# Fitting a nanobody to an AraC-like helical surface

The surface this nanobody covered was mostly helical, with hydrophobic side chains lying among arginines and a glutamate. It belongs to the HTH araC/xylS-type domain of a putative AraC-like transcription regulator from Streptomyces antibioticus. All structures, and all judgments of whether binding rose or fell, were computed rather than measured.

Target sequence: ASALTFLHRDPAHSWTVAELASAAAVSRSTLAARFKATVGQGPLEYLTRWRIELTARQLREGSAPLAAIAHSVGYGSESALSVAFKRVLGMNPGDYRKH

Starting nanobody: QLQLVESGGGLVQAGGSLRLSCTASGFKFYMGWFRQGPGKEREFVASIRTLGGSTNYADSVKGRFTISRDNAKNTLYLQMNSLKSEDTAVYYCAATTYLPRSGYLRESDAEYWGKGTRVTVSS

The two are predicted to dock like this:
Amino acid sequence: ASALTFLHRDPAHSWTVAELASAAAVSRSTLAARFKATVGQGPLEYLTRWRIELTARQLREGSAPLAAIAHSVGYGSESALSVAFKRVLGMNPGDYRKH
Amino acid sequence: QLQLVESGGGLVQAGGSLRLSCTASGFKFYMGWFRQGPGKEREFVASIRTLGGSTNYADSVKGRFTISRDNAKNTLYLQMNSLKSEDTAVYYCAATTYLPRSGYLRESDAEYWGKGTRVTVSS
């Protein structure tokens, strides 16, 4: 409950695998294995998907500019968010919002 | 490009069990199962949220059917127990990359559909 809880509670934090493992009181290899077994991917990959879900929610619910959304979910720029968003969902955020 | 591929349908006697599978291509926020019986409209069976794993079931299948995912294989399952003749239908896997407002996968939310797999429950 600890590693996953940290990611859900503070998605904008610049988590590293080392920091997350330390917070969860496990080794890096144990953390990676547990995430792969339970969620099918590593912890930073999971964080990316969570940030994209939060982005999708904000795109659906409001008109906040993409730069503001990027900052709120932990991306340093609108461009960085857009690249990640397209990689995960296969479309850019602007097209998603028009849905 | 195929987004959803179902398998596992077949003929089963009433009271029996069957497990359906659906392999997804790429990430989906929600996945679920729908079914269409003879002469009926397609109806919701069950859905699951990919992140966090929360589930929703139609009243007619609660306690008998279990939806689950193998996250490593990106595969959705429907375990169907205590099957009844009214469960006879074509079962469709469905999914979406658009986050539903309702908190489960309604038919109107589904972006992708499988071809369906037939389940026949005989008495």

Residues are numbered sequentially along each chain, not by an antibody scheme. At the start, binder Phe29 rested against target Ile52, Glu53, Ala56 and Leu89, and binder Leu51 against target Tyr46, Arg49, Trp50 and Glu53. The binder's own Arg49 formed a salt bridge with that glutamate, while its residues 97 to 101 covered the area around target Arg60 and Tyr96.

This design was the first lead, and each variant made substitutions in the current lead.

## Variant 1: Positions 50 and 102

Applied to the starting design, threonine 50 to serine and serine 102 to aspartate disfavored predicted binding. Neither position touched the target steadily, before or after, so the effect was probably indirect. Among other shifts, binder Leu99 and Pro100 lost backbone hydrogen bonds to target Tyr96 and Arg60, respectively.

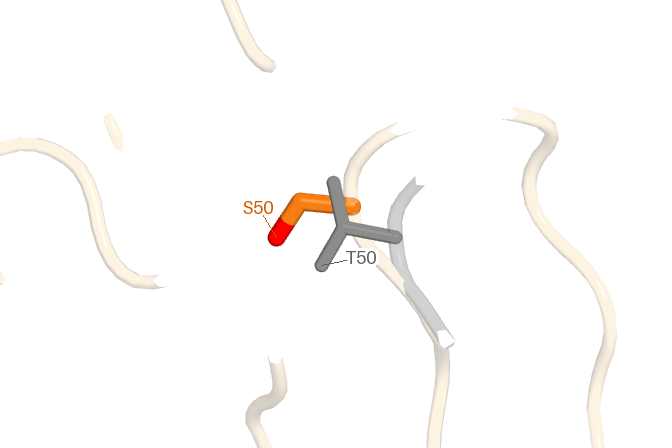
Threonine 50 to serine, with the old side chain gray and the new one orange; target residues, blue in other close-ups, are too distant to appear. Dashes in these pictures mark polar contacts in a single prediction; the description keeps to bonds found in a majority of the models.

## Variant 2: Positions 49 and 98

After arginine 49 to lysine and tyrosine 98 to methionine, modelled binding moved upward. Lysine kept the salt bridge to target Glu53, and methionine kept the packing against target Met91, Tyr96 and His99. A flexible methionine may have fitted more easily, but these unchanged contacts did not explain the gain. Both substitutions were carried forward.

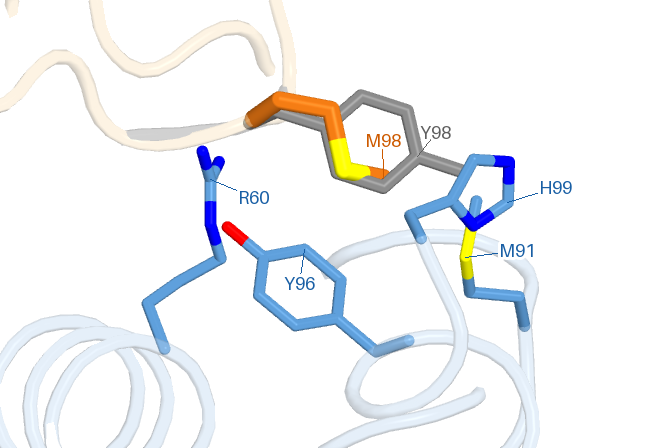
Tyrosine 98 to methionine, beside target Arg60, Met91, Tyr96 and His99.

## Variant 3: Positions 29 and 51

Phenylalanine 29 to tyrosine with leucine 51 to valine was predicted to be highly unfavorable. No reliable binding pose emerged. Tyrosine may have pushed a polar hydroxyl toward target Ala56 and Leu89, or the shorter valine may have fallen short of target Tyr46.

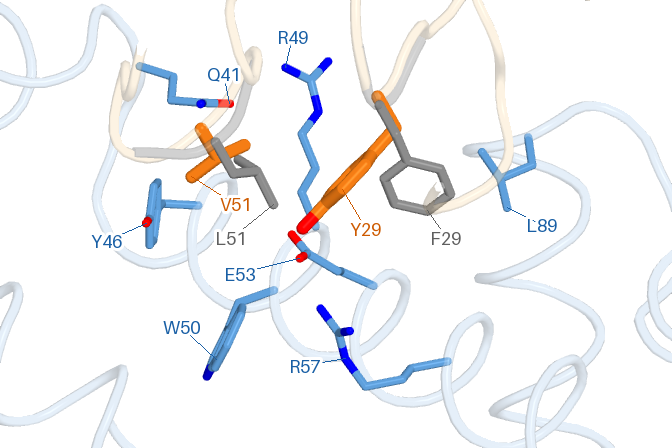
Phenylalanine 29 to tyrosine and leucine 51 to valine, overlaid on the earlier pose near target Tyr46, Glu53 and Leu89.

## Variant 4: Positions 49 and 99

Given lysine 49 to arginine and leucine 99 to serine, expected binding dropped sharply. The salt bridge survived. Serine hydrogen-bonded to target Glu53 and Arg57, but leucine's backbone bonds to target Arg60 and Tyr96 disappeared. The new polar contacts may have been a poor trade for those bonds and leucine's bulk.

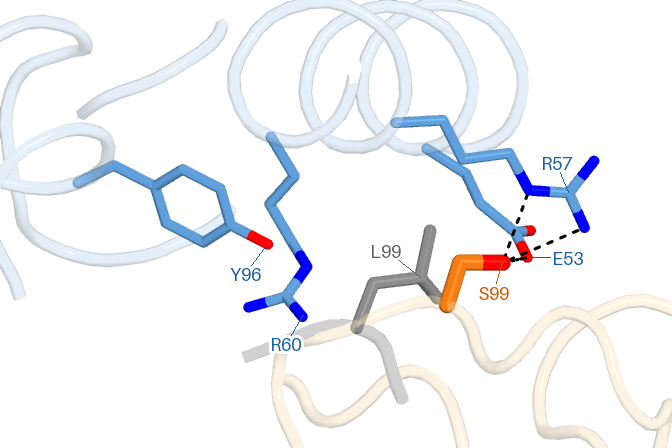
Leucine 99 to serine, with target Glu53, Arg57, Arg60 and Tyr96.

## Variant 5: Positions 98 and 99

In the current lead, methionine 98 to serine and leucine 99 to histidine strongly disfavored predicted binding. The nanobody could not be placed with confidence. Both positions became more polar, which probably undermined packing around target Tyr96 and Arg57.

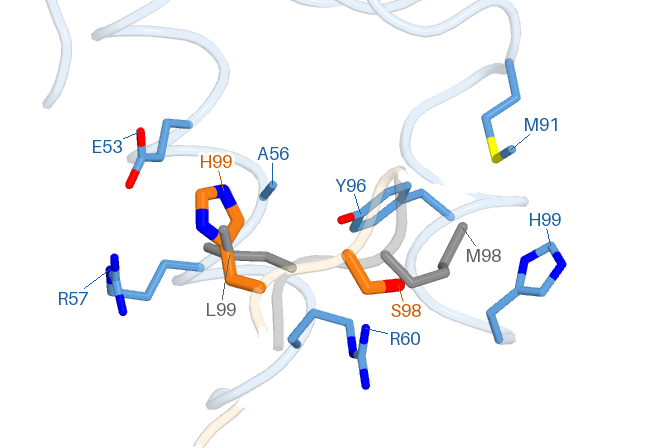
Methionine 98 to serine and leucine 99 to histidine, overlaid on the earlier pose near target Arg57, Met91 and Tyr96.

## Variant 6: Positions 99 and 101

After leucine 99 to isoleucine and arginine 101 to histidine, modelled binding moved steeply downward. The pose was uncertain. Isoleucine branches closer to the backbone than leucine and may have fitted poorly against target Glu53 and Arg57. Histidine may also have been too short to keep arginine's hydrogen bond to the backbone of target Arg60.

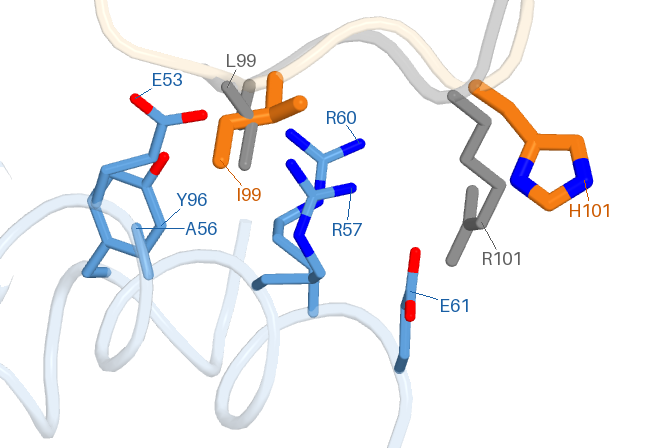
Leucine 99 to isoleucine and arginine 101 to histidine, overlaid on the earlier pose near target Glu53, Arg57 and Arg60.

## Variant 7: Positions 29 and 98

Phenylalanine 29 to lysine with methionine 98 to serine was very unfavorable in the model, which found no convincing pose. Lysine would bring a charge to the nonpolar patch at target Ala56 and Leu89, while serine offers little surface to cover target Tyr96.

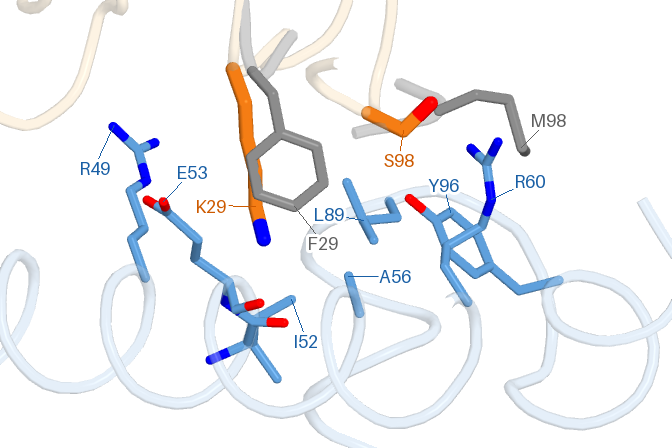
Phenylalanine 29 to lysine and methionine 98 to serine, overlaid on the earlier pose near target Ala56, Leu89 and Tyr96.

## Variant 8: Positions 97 and 98

With threonine 97 to tyrosine and methionine 98 to tyrosine, predicted binding fell far below the current lead's. Position 98 kept its partners, but position 97 traded packing on target Leu89 and a backbone hydrogen bond to target Tyr96 for contact with target Met91. Adjacent rings may have crowded the loop.

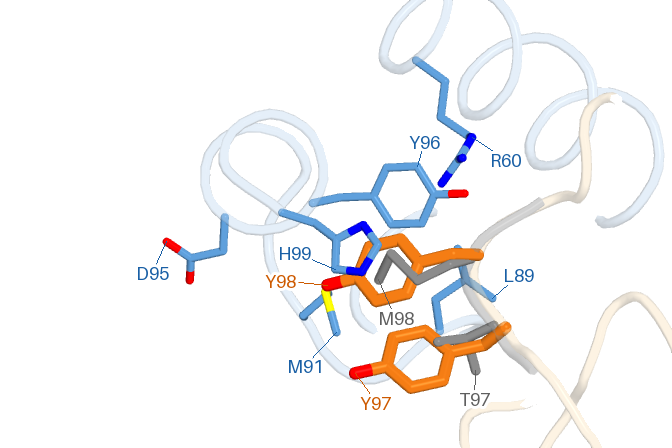
Threonine 97 and methionine 98 each changed to tyrosine, beside target Leu89, Met91 and Tyr96.

## Variant 9: Positions 51 and 97

Applied to the current lead, leucine 51 to isoleucine and threonine 97 to glycine heavily disfavored computed binding. No dependable pose was found. Different branching may have spoiled the fit against target Tyr46, while glycine removed the side chain that had met target Leu89 and may have loosened the loop.

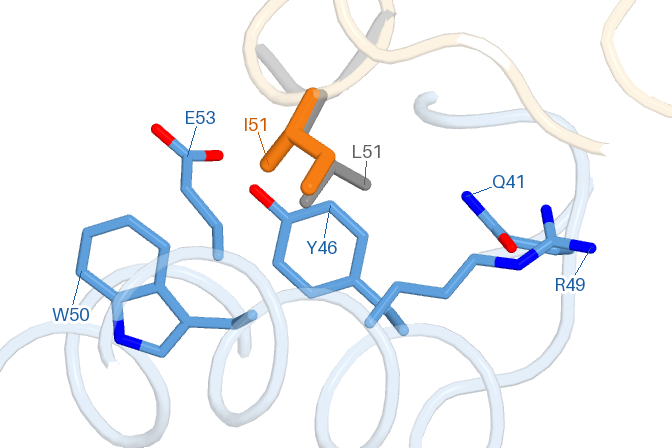
Leucine 51 to isoleucine, overlaid on the earlier pose near target Tyr46, Arg49 and Trp50.

## Variant 10: Positions 29 and 51

After phenylalanine 29 to threonine and leucine 51 to alanine, modelled binding moved sharply downward. The nanobody's placement was unresolved. Both side chains shrank considerably, probably leaving too little hydrophobic surface to cover target Leu89 and Tyr46.

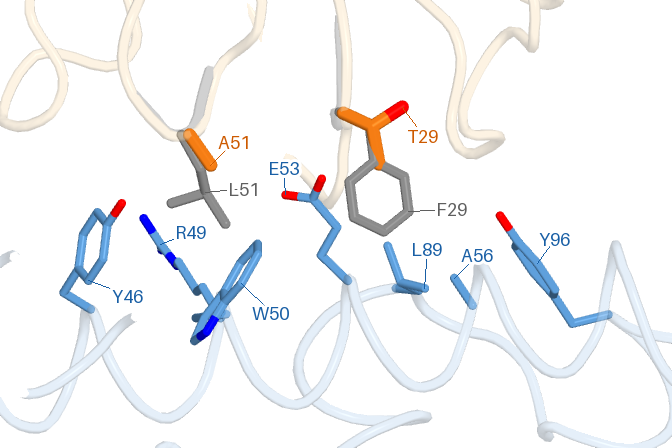
Phenylalanine 29 to threonine and leucine 51 to alanine, overlaid on the earlier pose near target Tyr46, Ala56 and Leu89.

## Variant 11: Positions 49 and 51

Lysine 49 to arginine with leucine 51 to phenylalanine was predicted to be strongly unfavorable, and gave no trustworthy pose. Arginine had paired with target Glu53 in the starting design, so an oversized ring near target Tyr46 seemed the likelier problem, though it was not tested alone.

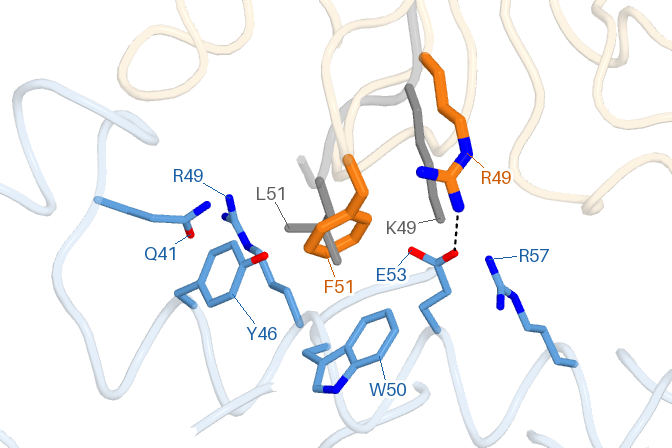
Lysine 49 to arginine and leucine 51 to phenylalanine, with target Tyr46, Trp50 and Glu53.

## Variant 12: Positions 29 and 98

Given phenylalanine 29 to lysine and methionine 98 to phenylalanine, expected binding dropped steeply. The pose was again uncertain. Unlike in variant 7, position 98 stayed hydrophobic, adding to the suspicion that lysine was a poor match for target Ala56 and Leu89.

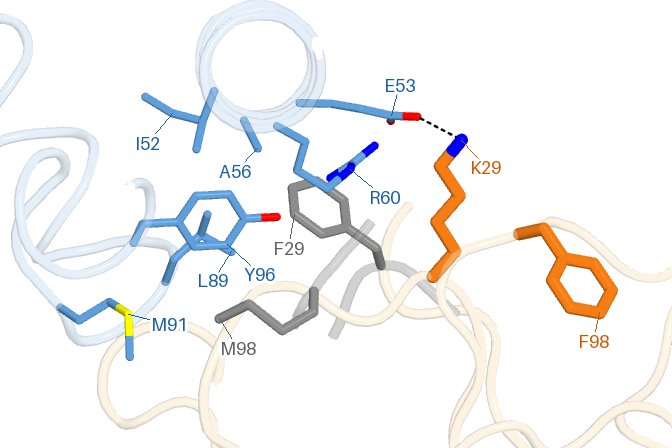
Phenylalanine 29 to lysine and methionine 98 to phenylalanine, with target Ala56, Leu89 and Tyr96.

## Variant 13: Positions 49 and 98

In the current lead, lysine 49 to arginine and methionine 98 to tryptophan greatly disfavored predicted binding. Arginine kept the salt bridge, and tryptophan still lay against target Met91, Tyr96 and His99. Binder Asn71 lost contact with target Gly40, but the contacts hardly explained so large a decline.

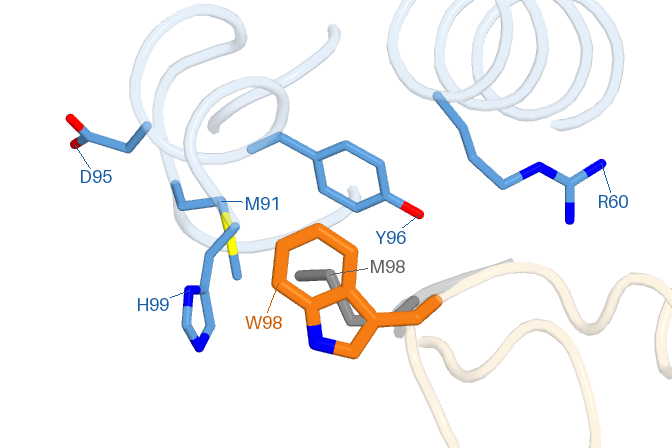
Methionine 98 to tryptophan, beside target Met91, Tyr96 and His99.

## Variant 14: Positions 52 and 53

After glycine 52 to isoleucine and glycine 53 to leucine, modelled binding moved upward. The glycines had offered only a glancing contact with target Tyr46. Now leucine packed against target Val39, while isoleucine brushed target Val39 and Tyr46. The added hydrophobic coverage plausibly outweighed losses elsewhere, including binder Leu99's backbone bond to target Arg60. This variant became the current lead.

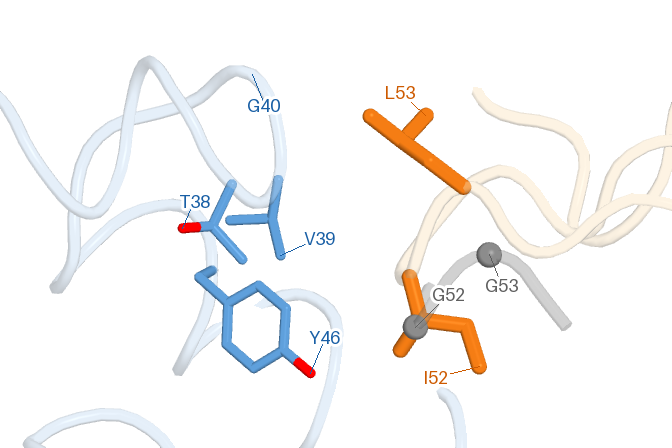
Glycine 52 to isoleucine and glycine 53 to leucine, beside target Thr38, Val39, Gly40 and Tyr46.

## Variant 15: Positions 49 and 98

Lysine 49 to arginine with methionine 98 to glutamate was highly unfavorable in the model. Glutamate formed a salt bridge with target Arg60 but gave up methionine's packing on target Tyr96 and His99. The pose shifted, separating binder Phe27 from target Arg49 and Val88, and binder Leu51 from target Tyr46. The new charge pair apparently could not compensate.

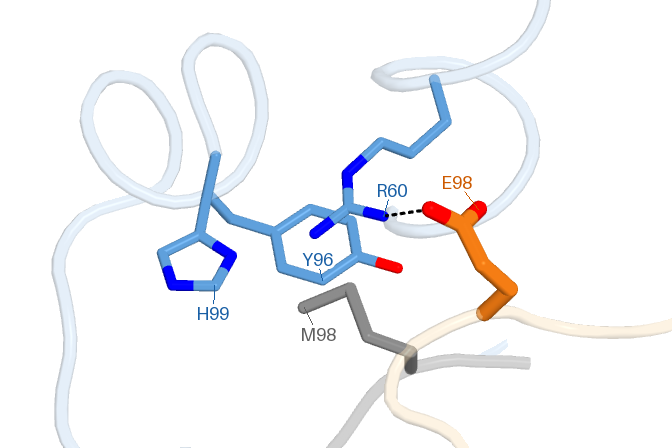
Methionine 98 to glutamate, with target Arg60, Tyr96 and His99.

## Variant 16: Positions 27 and 97

With phenylalanine 27 to tyrosine and threonine 97 to valine, predicted binding rose. Tyrosine kept the ring's contacts with target Arg49 and Val88. Valine, similar in shape to threonine, retained the backbone bond to target Tyr96 but lost contact with target Leu89. The benefit may have been indirect: binder Asn71 gained a hydrogen bond to the backbone of target Gly40, and binder Leu99 regained its bond to target Arg60. Both substitutions joined the current lead.

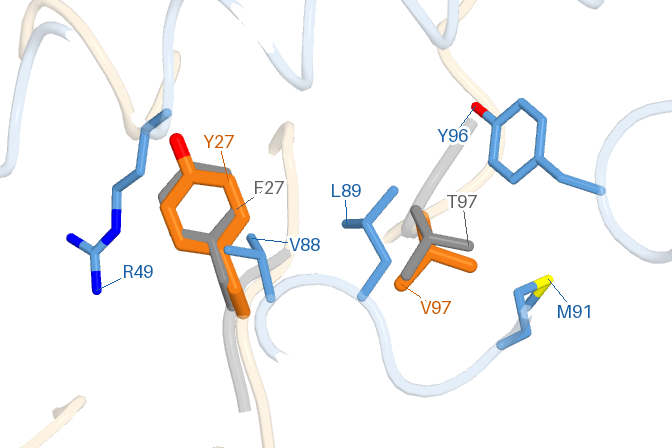
Phenylalanine 27 to tyrosine and threonine 97 to valine, with target Arg49, Val88, Leu89 and Tyr96.

## Variant 17: Positions 27 and 49

Applied to the current lead, tyrosine 27 to histidine and lysine 49 to serine strongly disfavored computed binding. Histidine left target Arg49 for target Leu89 and Gly90, hydrogen-bonding to the backbone of target Val88. Serine replaced the salt bridge to target Glu53 with a hydrogen bond, probably a weaker anchor. Binder Leu51 also slipped off target Tyr46 and Trp50.

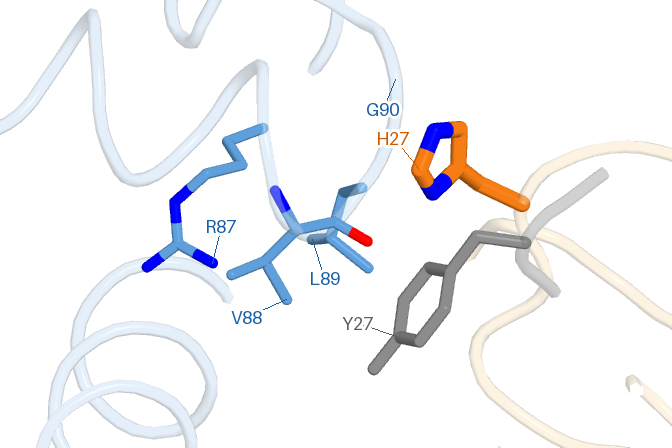
Tyrosine 27 to histidine near target Val88, Leu89 and Gly90, with the old binder overlaid on the new pose.

## Variant 18: Positions 52 and 99

After isoleucine 52 to phenylalanine and leucine 99 to lysine, modelled binding moved far downward. Position 52 swapped target Tyr46 for target Leu4. Lysine sat beside the positively charged target Arg57, suggesting repulsion, and lacked leucine's backbone bonds to target Arg60 and Tyr96. Binder Lys49 lost its salt bridge too.

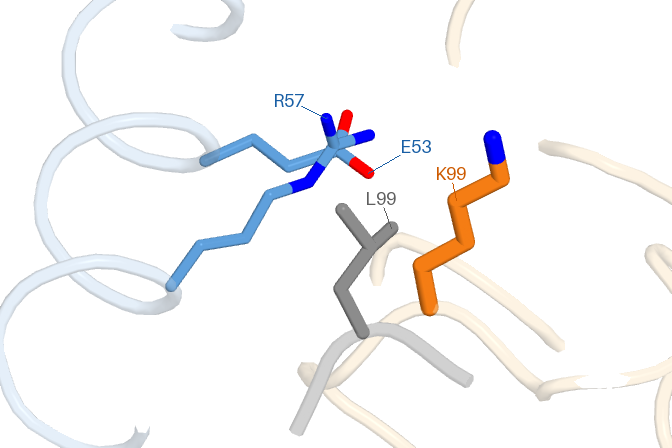
Leucine 99 to lysine near target Glu53 and Arg57, with the old binder overlaid on the new pose.

## The resulting design

Variant 16 was the best overall, with a confidently modelled interface and far better predicted binding than the start. It carried the new residues Tyr27, Lys49, Ile52, Leu53, Val97 and Met98.

Final sequence: QLQLVESGGGLVQAGGSLRLSCTASGYKFYMGWFRQGPGKEREFVASIKTLILSTNYADSVKGRFTISRDNAKNTLYLQMNSLKSEDTAVYYCAATVMLPRSGYLRESDAEYWGKGTRVTVSS

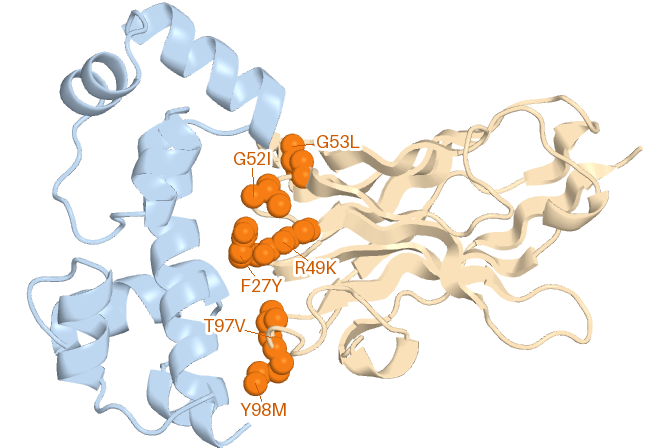
The final complex, with the target pale blue, the binder pale orange and side chains that differ from the start as orange spheres.

## What this target wants

Because substitutions came in pairs, preferences at single positions remain inferences. The predictions favored a closely fitted hydrophobic core: binder Phe29 against target Ile52, Ala56 and Leu89, binder Leu51 against target Tyr46 and Trp50, and binder Leu99 across target Glu53 and Arg57.

Around that core, they favored tyrosine at binder position 27, lysine at 49 to pair with target Glu53, and aliphatic side chains at 52 and 53 to reach target Tyr46 and Val39. A compact valine at 97 and a flexible methionine at 98 suited the binder loop that made backbone hydrogen bonds to target Arg60 and Tyr96.

The predictions argued against shrinking, reshaping or adding polarity to the core, crowding that loop with rings, or placing a positive charge at binder position 99. New salt bridges and hydrogen bonds did not rescue variants that gave up established packing.